Antibody Fv variants against an Apibacter acetyltransferase

The target is an acetyltransferase (GNAT) domain-containing protein from Apibacter: MKFEKLNLLDLNEVIFIENIYTKSFPVEERRPTDKMFKIYEDYKDKFKILLCIKDNERIGFITYWKLNNFIFIEHFAISSDYRRLGYGSKIMQLFIKKISLPIVLEVEPPSSHWDERRIIFYERLGFKLWNTIEYMQPSYHQDGKSYPMKLMSLREINIDKEYQNVINLIHSEVYHV

The starting Fv, with heavy (HC) and light (LC) chains each numbered sequentially: VH: QVQLVQSGAEVKKPGSSVKVSCKASGGSISDYSISWVRQAPGQGLEWMGWIDPGDGKTNYAQKFQGRVIITADESSNTAYMELNSLKSEDTAVYYCAKGPYYQDRSKRRSFIGILDIWGQGTMVTVSS VL: DIVLTQTPLSLPVSLGDQASISCRSSQSLVDADGGIRLHWYLQKPGQSPKLLIYKASRRKSGVPDRFSGSGSGTDFTLKISRVEAEDLGVYFCSQESEDRRITFGAGTKLELK

Predicted complex (target, then binder):
């Protein structure tokens, strides 16, 4: 398994990501695809899009942000053709090994069976849930909405000292608020 | 970045055949579909057919069925279009163009009719 | 056979004008999963066509945001918010059918008044 950077000039790659992105994430959980690709084009030093490759086949993608001294994973999805085969865990393990910085991500608060399974998935990879921090995810859609979420991190972040700086960077850089 | 370079202009007599080449560089021809599109002087675009160079599968426009042969040679990274039984109405610029596929888990490719990179065109003149 | 009808066939403009080009299909171009099989090309004189918009509304990388595409079903529109000299030429819509065949509209010539 390996990663490849998205090549916006290769419509095979672009259409692959468009298909998974729109099928995997409801409209409220993502920006429009043309905006995502525009951000990728304009902010290459900060916003990254990787194709996940197994045996010369595209199986998924990861988008992430380099925010000062940590990485924020925005979207991660495996194609429905390749789900339930353990590839999600293996790909995330490879990504973690590739990154030396602390890694932060958002999850739904633990209220449903699915929410708890997602938290367990990341905990098995070594992520720590920020239990005591209240976090609101801004809307992608300029509608004044925000959504209660939780943050998880891998590697050392002094949560008590740094949590507001982390949240502020995510809000300003990823959500533009 | 893939580029498509076509063979030079040709002058042909009615009843003869022409074979136009389309060489890819900057990428493998097998990663894409190759379509052929022609344009008579002062006219619009007319799709002739496509090939999947990976398996040799073709699909031709009904108008050209039986007269056009589209082939690909992976070793030379080149696609070809041969048009037989030429008439004066076949005088046109002939373009090759590449397009994407959607590839699923079974390695089956689904054709997508988007033509994102075009060759420079080849003028074929059919005159007596 | 799916027929694409473009209107107008000629569109005279002044630089800075907004331009709007219509493409109407004889059949719906929407897939069962909501995908749209309608694309737009620009051909400048003496040049090969170039892809501008795919799947009705997706701009190809490098295409300026003054170009926008819209529509669904059988009625599609390409808009240019402020025409520049480099936008002049012939615009073609295209489709691919469920049996994997391509047809083009007749073209719309965008030209100076």
């Amino acid at each position: 398994m390996k990663f490849e950077k998205l090549n916006l000039l290769d419509l095979n790659e672009v259409i692959f990501i468009e298909n998974i992105y729109t099928k995997s994430f409801p409209v409220e959980e993502r920006r429009p695809t043309d905006k995502m690709f525009k951000i990728y084009e304009d902010y290459k030093d900060k916003f990254k899009i990787l194709l996940c490759i197994k045996d010369n086949e595209r199986i998924g993608f990861i988008t992430y942000w380099k925010l000062n001294n940590f990485i924020f994973i925005e979207h991660f999805a495996i194609s429905s053709d390749y789900r339930r085969l353990g590839y999600g865990s293996k790909i995330m393990q490879l990504f973690i090994k590739k990154i030396s910085l602390p890694i932060v991500l958002e999850v739904e608060p633990p209220s449903s069976h699915w929410d708890e399974r997602r938290i367990i998935f990341y905990e098995r990879l070594g992520f720590k849930l920020w239990n005591t921090i209240e976090y609101m995810q801004p809307s992608y859609h300029q509608d004044g909405k925000s959504y209660p979420m939780k943050l998880m991190s891998l590697r050392e972040i002094n949560i008590d000292k740094e949590y507001q700086n982390v949240i502020n960077l995510i809000h300003s850089e990823v959500y533009h608020v | 970045q893939v580029q498509l370079v076509q063979s030079g202009a040709e002058v042909k007599k009615p009843g003869s055949s022409v074979k136009v080449s389309c060489k890819a560089s900057g990428g493998s021809i097998s990663d894409y579909s190759i379509s052929w599109v022609r344009q008579a002087p002062g006219q619009g675009l007319e799709w002739m057919g496509w090939i999947d160079p990976g398996d040799g599968k073709t699909n031709y426009a009904q108008k050209f069925q039986g007269r056009v042969i589209i082939t690909a040679d992976e070793s030379s990274n080149t696609a070809y279009m041969e048009l037989n039984s030429l008439k004066s109405e076949d005088t046109a610029v002939y373009y090759c163009a590449k397009g994407p596929y959607y590839q699923d888990r079974s390695k089956r490719r689904s054709f997508i009719g988007i033509l994102d990179i075009w060759g420079q065109g080849t003028m074929v003149t059919v005159s007596s | 056979d799916i027929v694409l009808t473009q209107t107008p066939l000629s569109l005279p403009v002044s630089l800075g004008d907004q331009a709007s080009i219509s493409c109407r299909s004889s059949q719906s171009l929407v897939d069962a999963d909501g995908g749209i099989r309608l694309h737009w090309y620009l051909q400048k004189p003496g040049q090969s066509p170039k892809l501008l918009i795919y799947k009705a509304s997706r701009r190809k990388s490098g295409v300026p945001d003054r170009f926008s595409g819209s529509g669904s079903g059988t009625d599609f529109t390409l808009k240019i918010s402020r025409v520049e000299a480099e936008d002049l030429g012939v615009y073609f819509c295209s489709q691919e059918s469920e049996d994997r065949r391509i047809t083009f509209g007749a073209g719309t010539k965008l030209e100076l008044k």

Every binding outcome is a prediction from a modeled interface, so neither structures nor outcomes are measured.

Problem: HC Y32, in CDR-H1, rests against target N12. What does removing its hydroxyl with Y32F do?

Solution: Predicted binding is far weaker, and no reliable pose emerges. The hydroxyl may matter, but the contacts do not explain why.

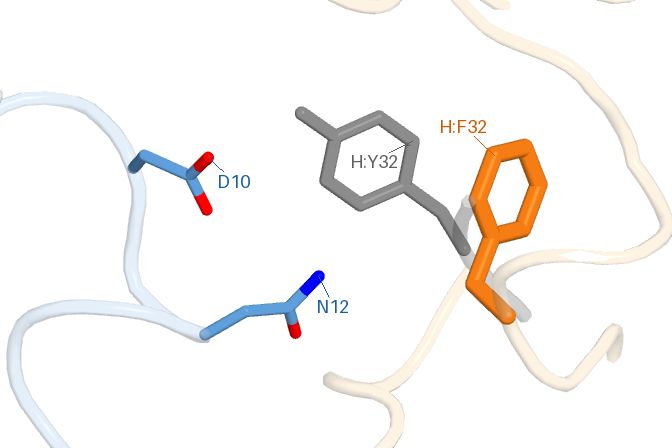
HC Y32F near target D10 and N12, with the old side chain gray, the new one orange and target residues blue. Here and below, any dashes link polar atoms that lie close in one sampled model; the text follows the consensus of the predictions, so the two can differ.

Problem: HC D104, in CDR-H3, grazes target D81 and Y82. How does D104S fare?

Solution: It brings a large predicted loss and no dependable pose. Removing a negative charge near target D81 is apparently not enough to help.

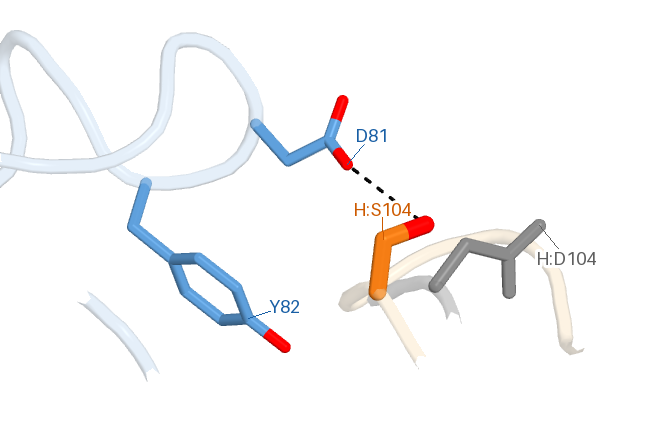
HC D104S beside target D81 and Y82.

Problem: LC K60, in CDR-L2, has no lasting target contact. What follows from K60R?

Solution: It is predicted to improve binding and becomes the current lead. The arginine hydrogen-bonds to the backbone of target L8 and L9 and lies against L11. HC K107 gains a salt bridge to target E57, while HC R105 stops packing against target Y82. Arginine's broad guanidinium probably reaches carbonyls that lysine misses.

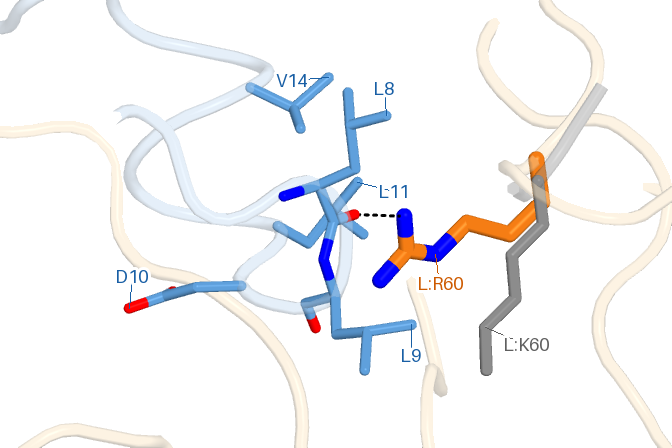
LC K60R with target L8, L9, D10, L11 and V14.

Problem: In the current lead, HC D104 brushes target D81. What about the hydrophobic mutation D104V?

Solution: It is expected to hurt badly. The variant cannot be placed with confidence, perhaps because valine offers target D81 no polar partner.

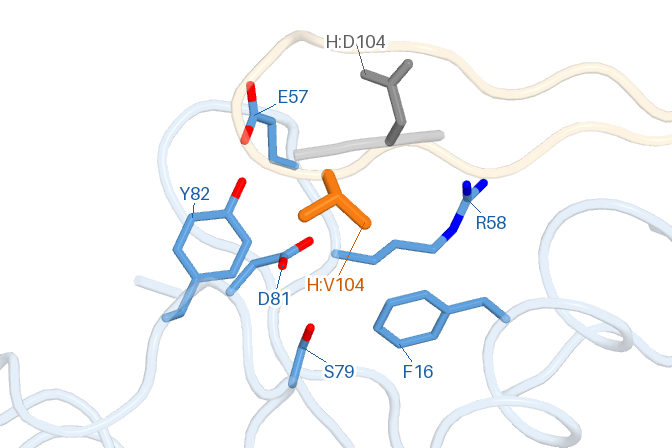
HC D104V, overlaid on the earlier design's pose, near target S79, D81 and Y82.

Problem: Framework residue LC Y54 contacts target L11 and E18, hydrogen-bonding to the latter. How does Y54W compare?

Solution: Predicted binding is weaker. Tryptophan lies against target L11, V14 and I15 but gives up E18. LC R59 loses a salt bridge to target D34, and LC R60 its bond to target L8. These polar losses likely outweigh gains such as a bond from the LC G62 backbone to target E41.

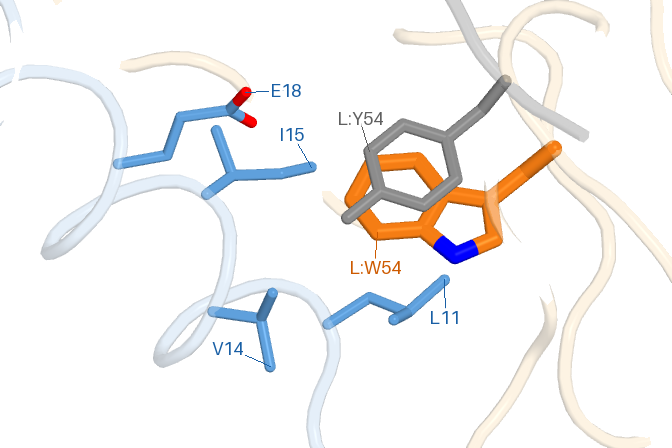
LC Y54W among target L11, V14, I15 and E18.

Problem: The HC D31 backbone bonds to target N12, which HC Y32 also touches, and HC P100 in CDR-H3 nestles against target L11, N12 and I15. What does HC D31N/Y32K/P100F do?

Solution: The predicted loss is large, with no trustworthy pose. Phenylalanine may crowd the helix, or losing the tyrosine may be costly, but neither is isolated here.

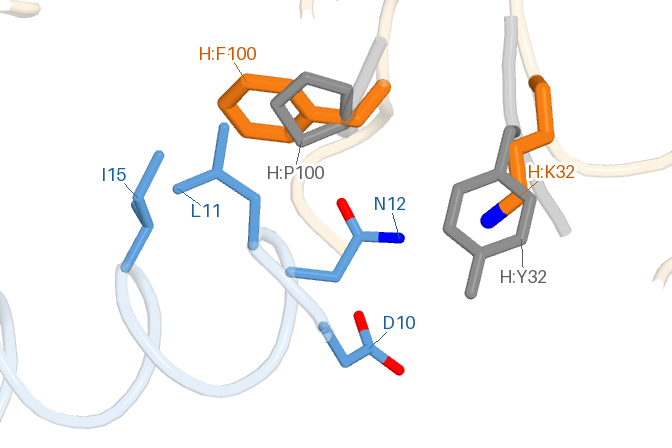
HC P100F and Y32K with target D10, L11, N12 and I15.

Problem: LC S61, in CDR-L2, hydrogen-bonds to target E41. What happens with S61G?

Solution: It is predicted to weaken binding. Glycine keeps no consistent contact, and LC R60 loses its bond to target L8. Removing the side chain may also loosen the loop.

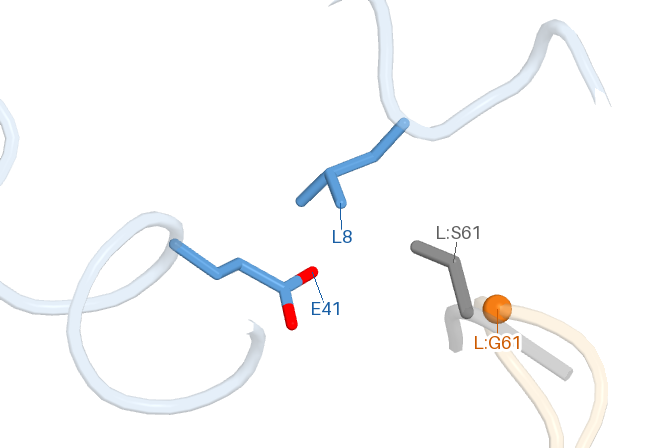
LC S61G near target L8 and E41.

Problem: What if the same serine, bonded to target E41, is replaced through LC S61Y?

Solution: This is a predicted gain, and the variant becomes the current lead, retaining LC K60R. Tyrosine lacks the hydrogen bond but presses against target L8, L9 and E41. Covering the leucines probably more than repays that loss.

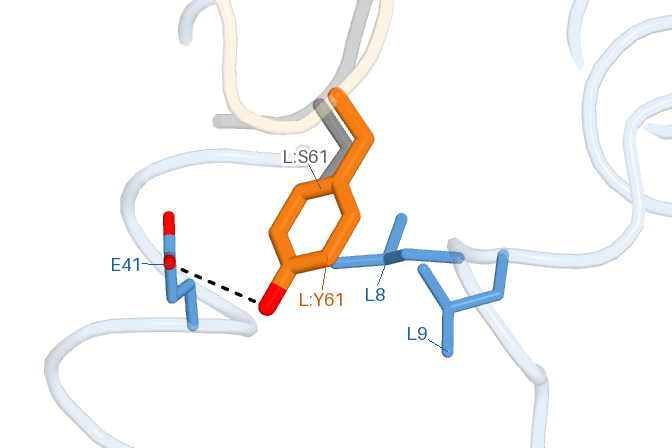
LC S61Y with target L8, L9 and E41.

Problem: HC I114 and D116, in CDR-H3, touch target L11, as does LC Y54, which also bonds to target E18. How does HC I114V/D116P with LC Y54M fare?

Solution: Predicted binding is much weaker, and the pose is uncertain. Remodeling so much around target L11 may disrupt its seating, though no single mutation can be blamed.

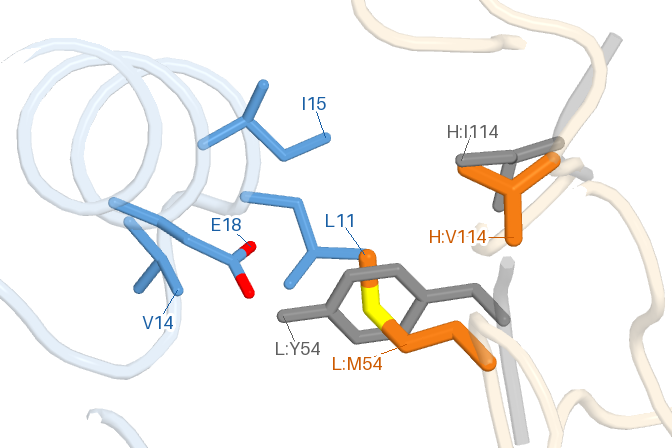
LC Y54M and HC I114V with target L11, V14, I15 and E18.

Problem: LC V30, in CDR-L1, makes no persistent target contact. What does V30L do?

Solution: Predicted binding is about the same, and the current lead stays. Leucine also makes no stable contact, probably because the site is too distant.

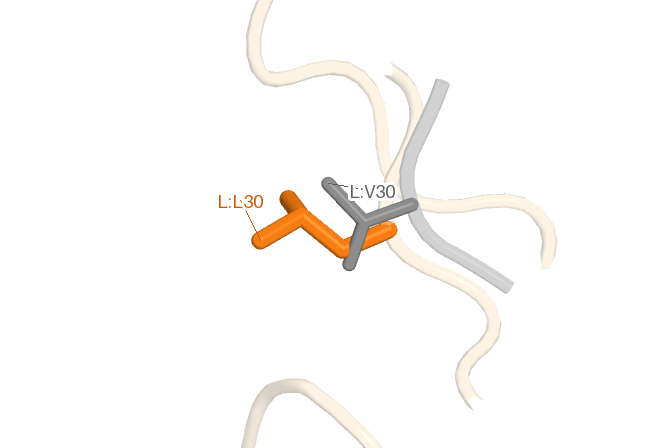
LC V30L, with no target residue close enough to draw.

Problem: HC Y102, in CDR-H3, leans on target N19. What is the effect of Y102H?

Solution: Little change is predicted, so the mutation is not kept. Histidine drops that contact, the HC R105 backbone loses its bond to target D81, and HC I112 leaves target I15. These contacts seem dispensable here.

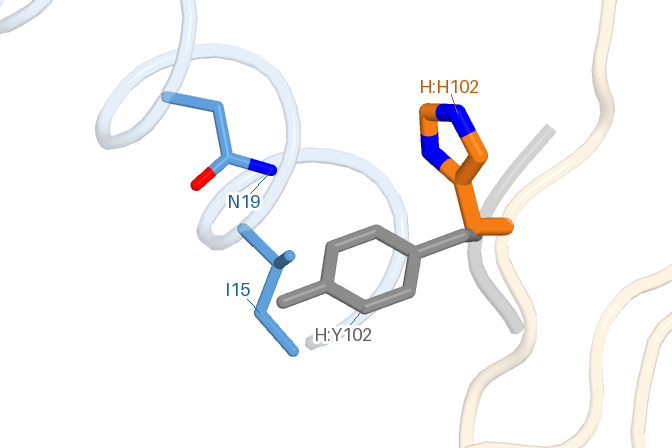
HC Y102H near target I15 and N19.

Problem: HC Y101, in CDR-H3, bonds through its backbone to target N12. How does Y101T compare?

Solution: It is predicted to be roughly neutral and is not adopted. The bond survives, presumably because it needs no particular side chain, although the HC R105 backbone bond to target D81 disappears.

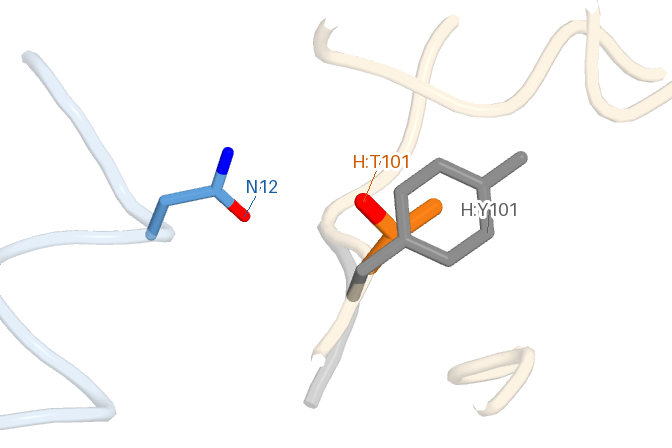
HC Y101T beside target N12.

Problem: HC D31, in CDR-H1, also uses its backbone to bond to target N12. What does D31N do alone?

Solution: Predicted binding hardly moves, and the current lead stands. Asparagine keeps the bond, suggesting that the charge matters little and that HC D31N/Y32K/P100F suffers mainly from its other mutations.

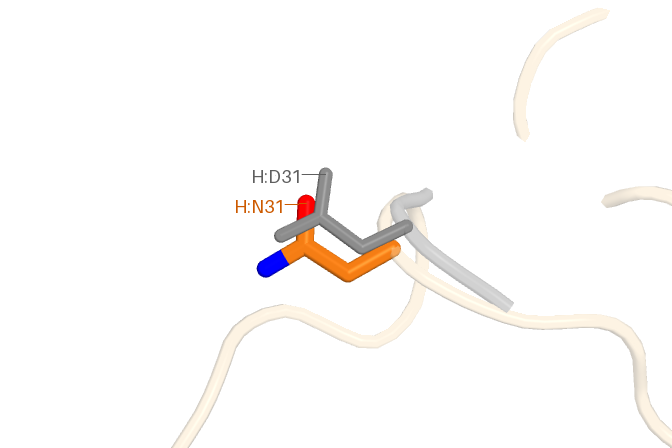
HC D31N, with no target residue near enough to be shown.

Problem: HC Y32 and the HC Y101 backbone engage target N12, while HC D116 touches target L11. What comes of HC Y32R/Y101L/D116Y?

Solution: It is predicted to impair binding severely. The new residues keep those contacts, but the HC R105 backbone bond to target D81, HC I112 packing against target I15 and the LC R60 bond to target L8 vanish. Bulk at HC 116 could shift the interface, or losing HC Y32 could again be costly.

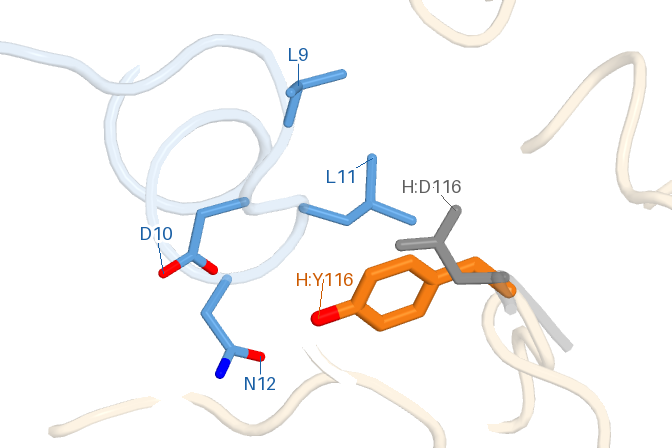
HC D116Y with target L9, D10, L11 and N12.

Problem: The HC Y101 backbone bonds to target N12, HC D104 skims target D81 and Y82, and LC I102 in CDR-L3 has no regular contact. How does HC Y101T/D104T with LC I102V fare?

Solution: Predicted binding is stronger, and all three mutations enter the current lead. HC T101 keeps its bond, and LC V102 remains unengaged. HC T104 hydrogen-bonds to target D81 and fits against D81 and Y82. HC S106 also bonds to target D81, the HC R105 backbone switches to target Y82, and HC Y102 reaches target F16, while HC I112 and I114 lose packing.

Threonine at HC 104 combines serine's hydroxyl with valine's branching, which may explain why it suits a site where each of those is expected to hurt. However, no variant tests it alone, and the backgrounds differ.

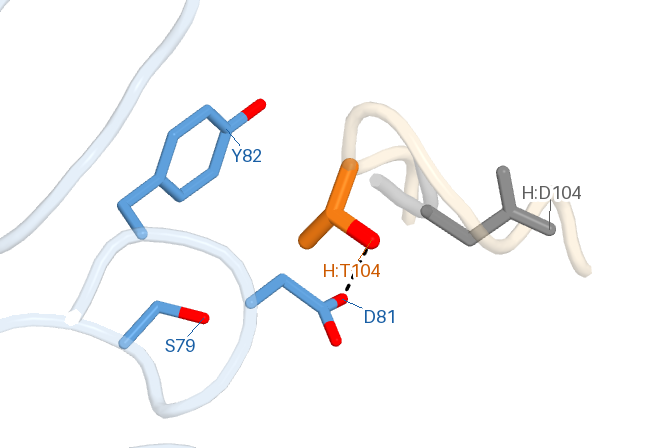
HC D104T with target S79, D81 and Y82.

Problem: HC I114 now only grazes target L11 and I15. What does I114E do?

Solution: It is expected to hurt and is not kept. Glutamate just brushes target L11, and placing a charge beside this hydrophobic patch is probably costly.

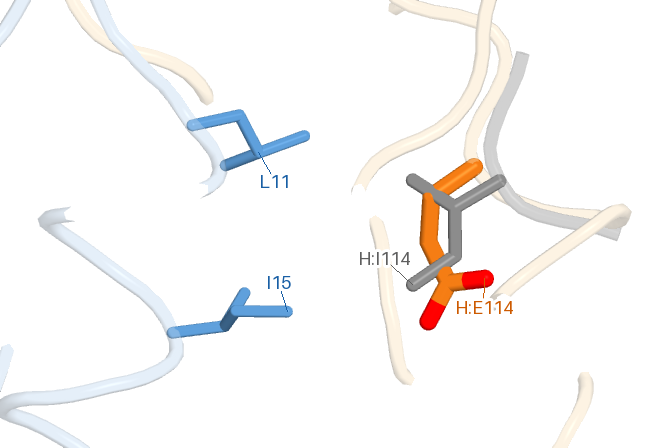
HC I114E near target L11 and I15.

The best design carries HC Y101T/D104T and LC K60R/S61Y/I102V. Its predicted binding is far stronger than that of the starting Fv, and its interface is modeled with confidence.

Its sequence is: VH: QVQLVQSGAEVKKPGSSVKVSCKASGGSISDYSISWVRQAPGQGLEWMGWIDPGDGKTNYAQKFQGRVIITADESSNTAYMELNSLKSEDTAVYYCAKGPTYQTRSKRRSFIGILDIWGQGTMVTVSS VL: DIVLTQTPLSLPVSLGDQASISCRSSQSLVDADGGIRLHWYLQKPGQSPKLLIYKASRRRYGVPDRFSGSGSGTDFTLKISRVEAEDLGVYFCSQESEDRRVTFGAGTKLELK

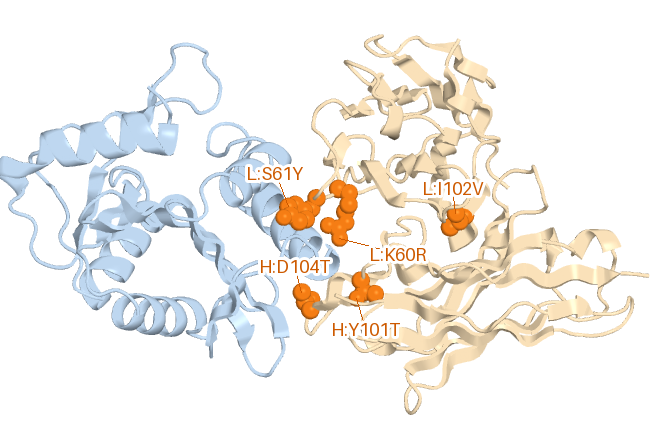
The whole final complex, with the target pale blue, the binder pale orange and side chains that differ from the start as orange spheres.

The predictions favor a binder that surrounds the target helix from L11 to N19 and grips nearby loops. On the light chain, they favor tyrosine at LC 54 to bond to target E18, arginine at LC 60 to reach the backbone of target L8 and L9, and tyrosine at LC 61 to cover those leucines.

On the heavy chain, they favor keeping HC Y32 and probably HC P100 against target N12, while HC 31 and 101 bond through the backbone and allow some variation. Threonine at HC 104, facing target D81 and Y82, is favored with its accompanying mutations. The predictions argue against phenylalanine at HC 32, serine or valine at HC 104, glutamate at HC 114, tryptophan at LC 54 and glycine at LC 61, and against changing several residues around target L11 and N12 at once.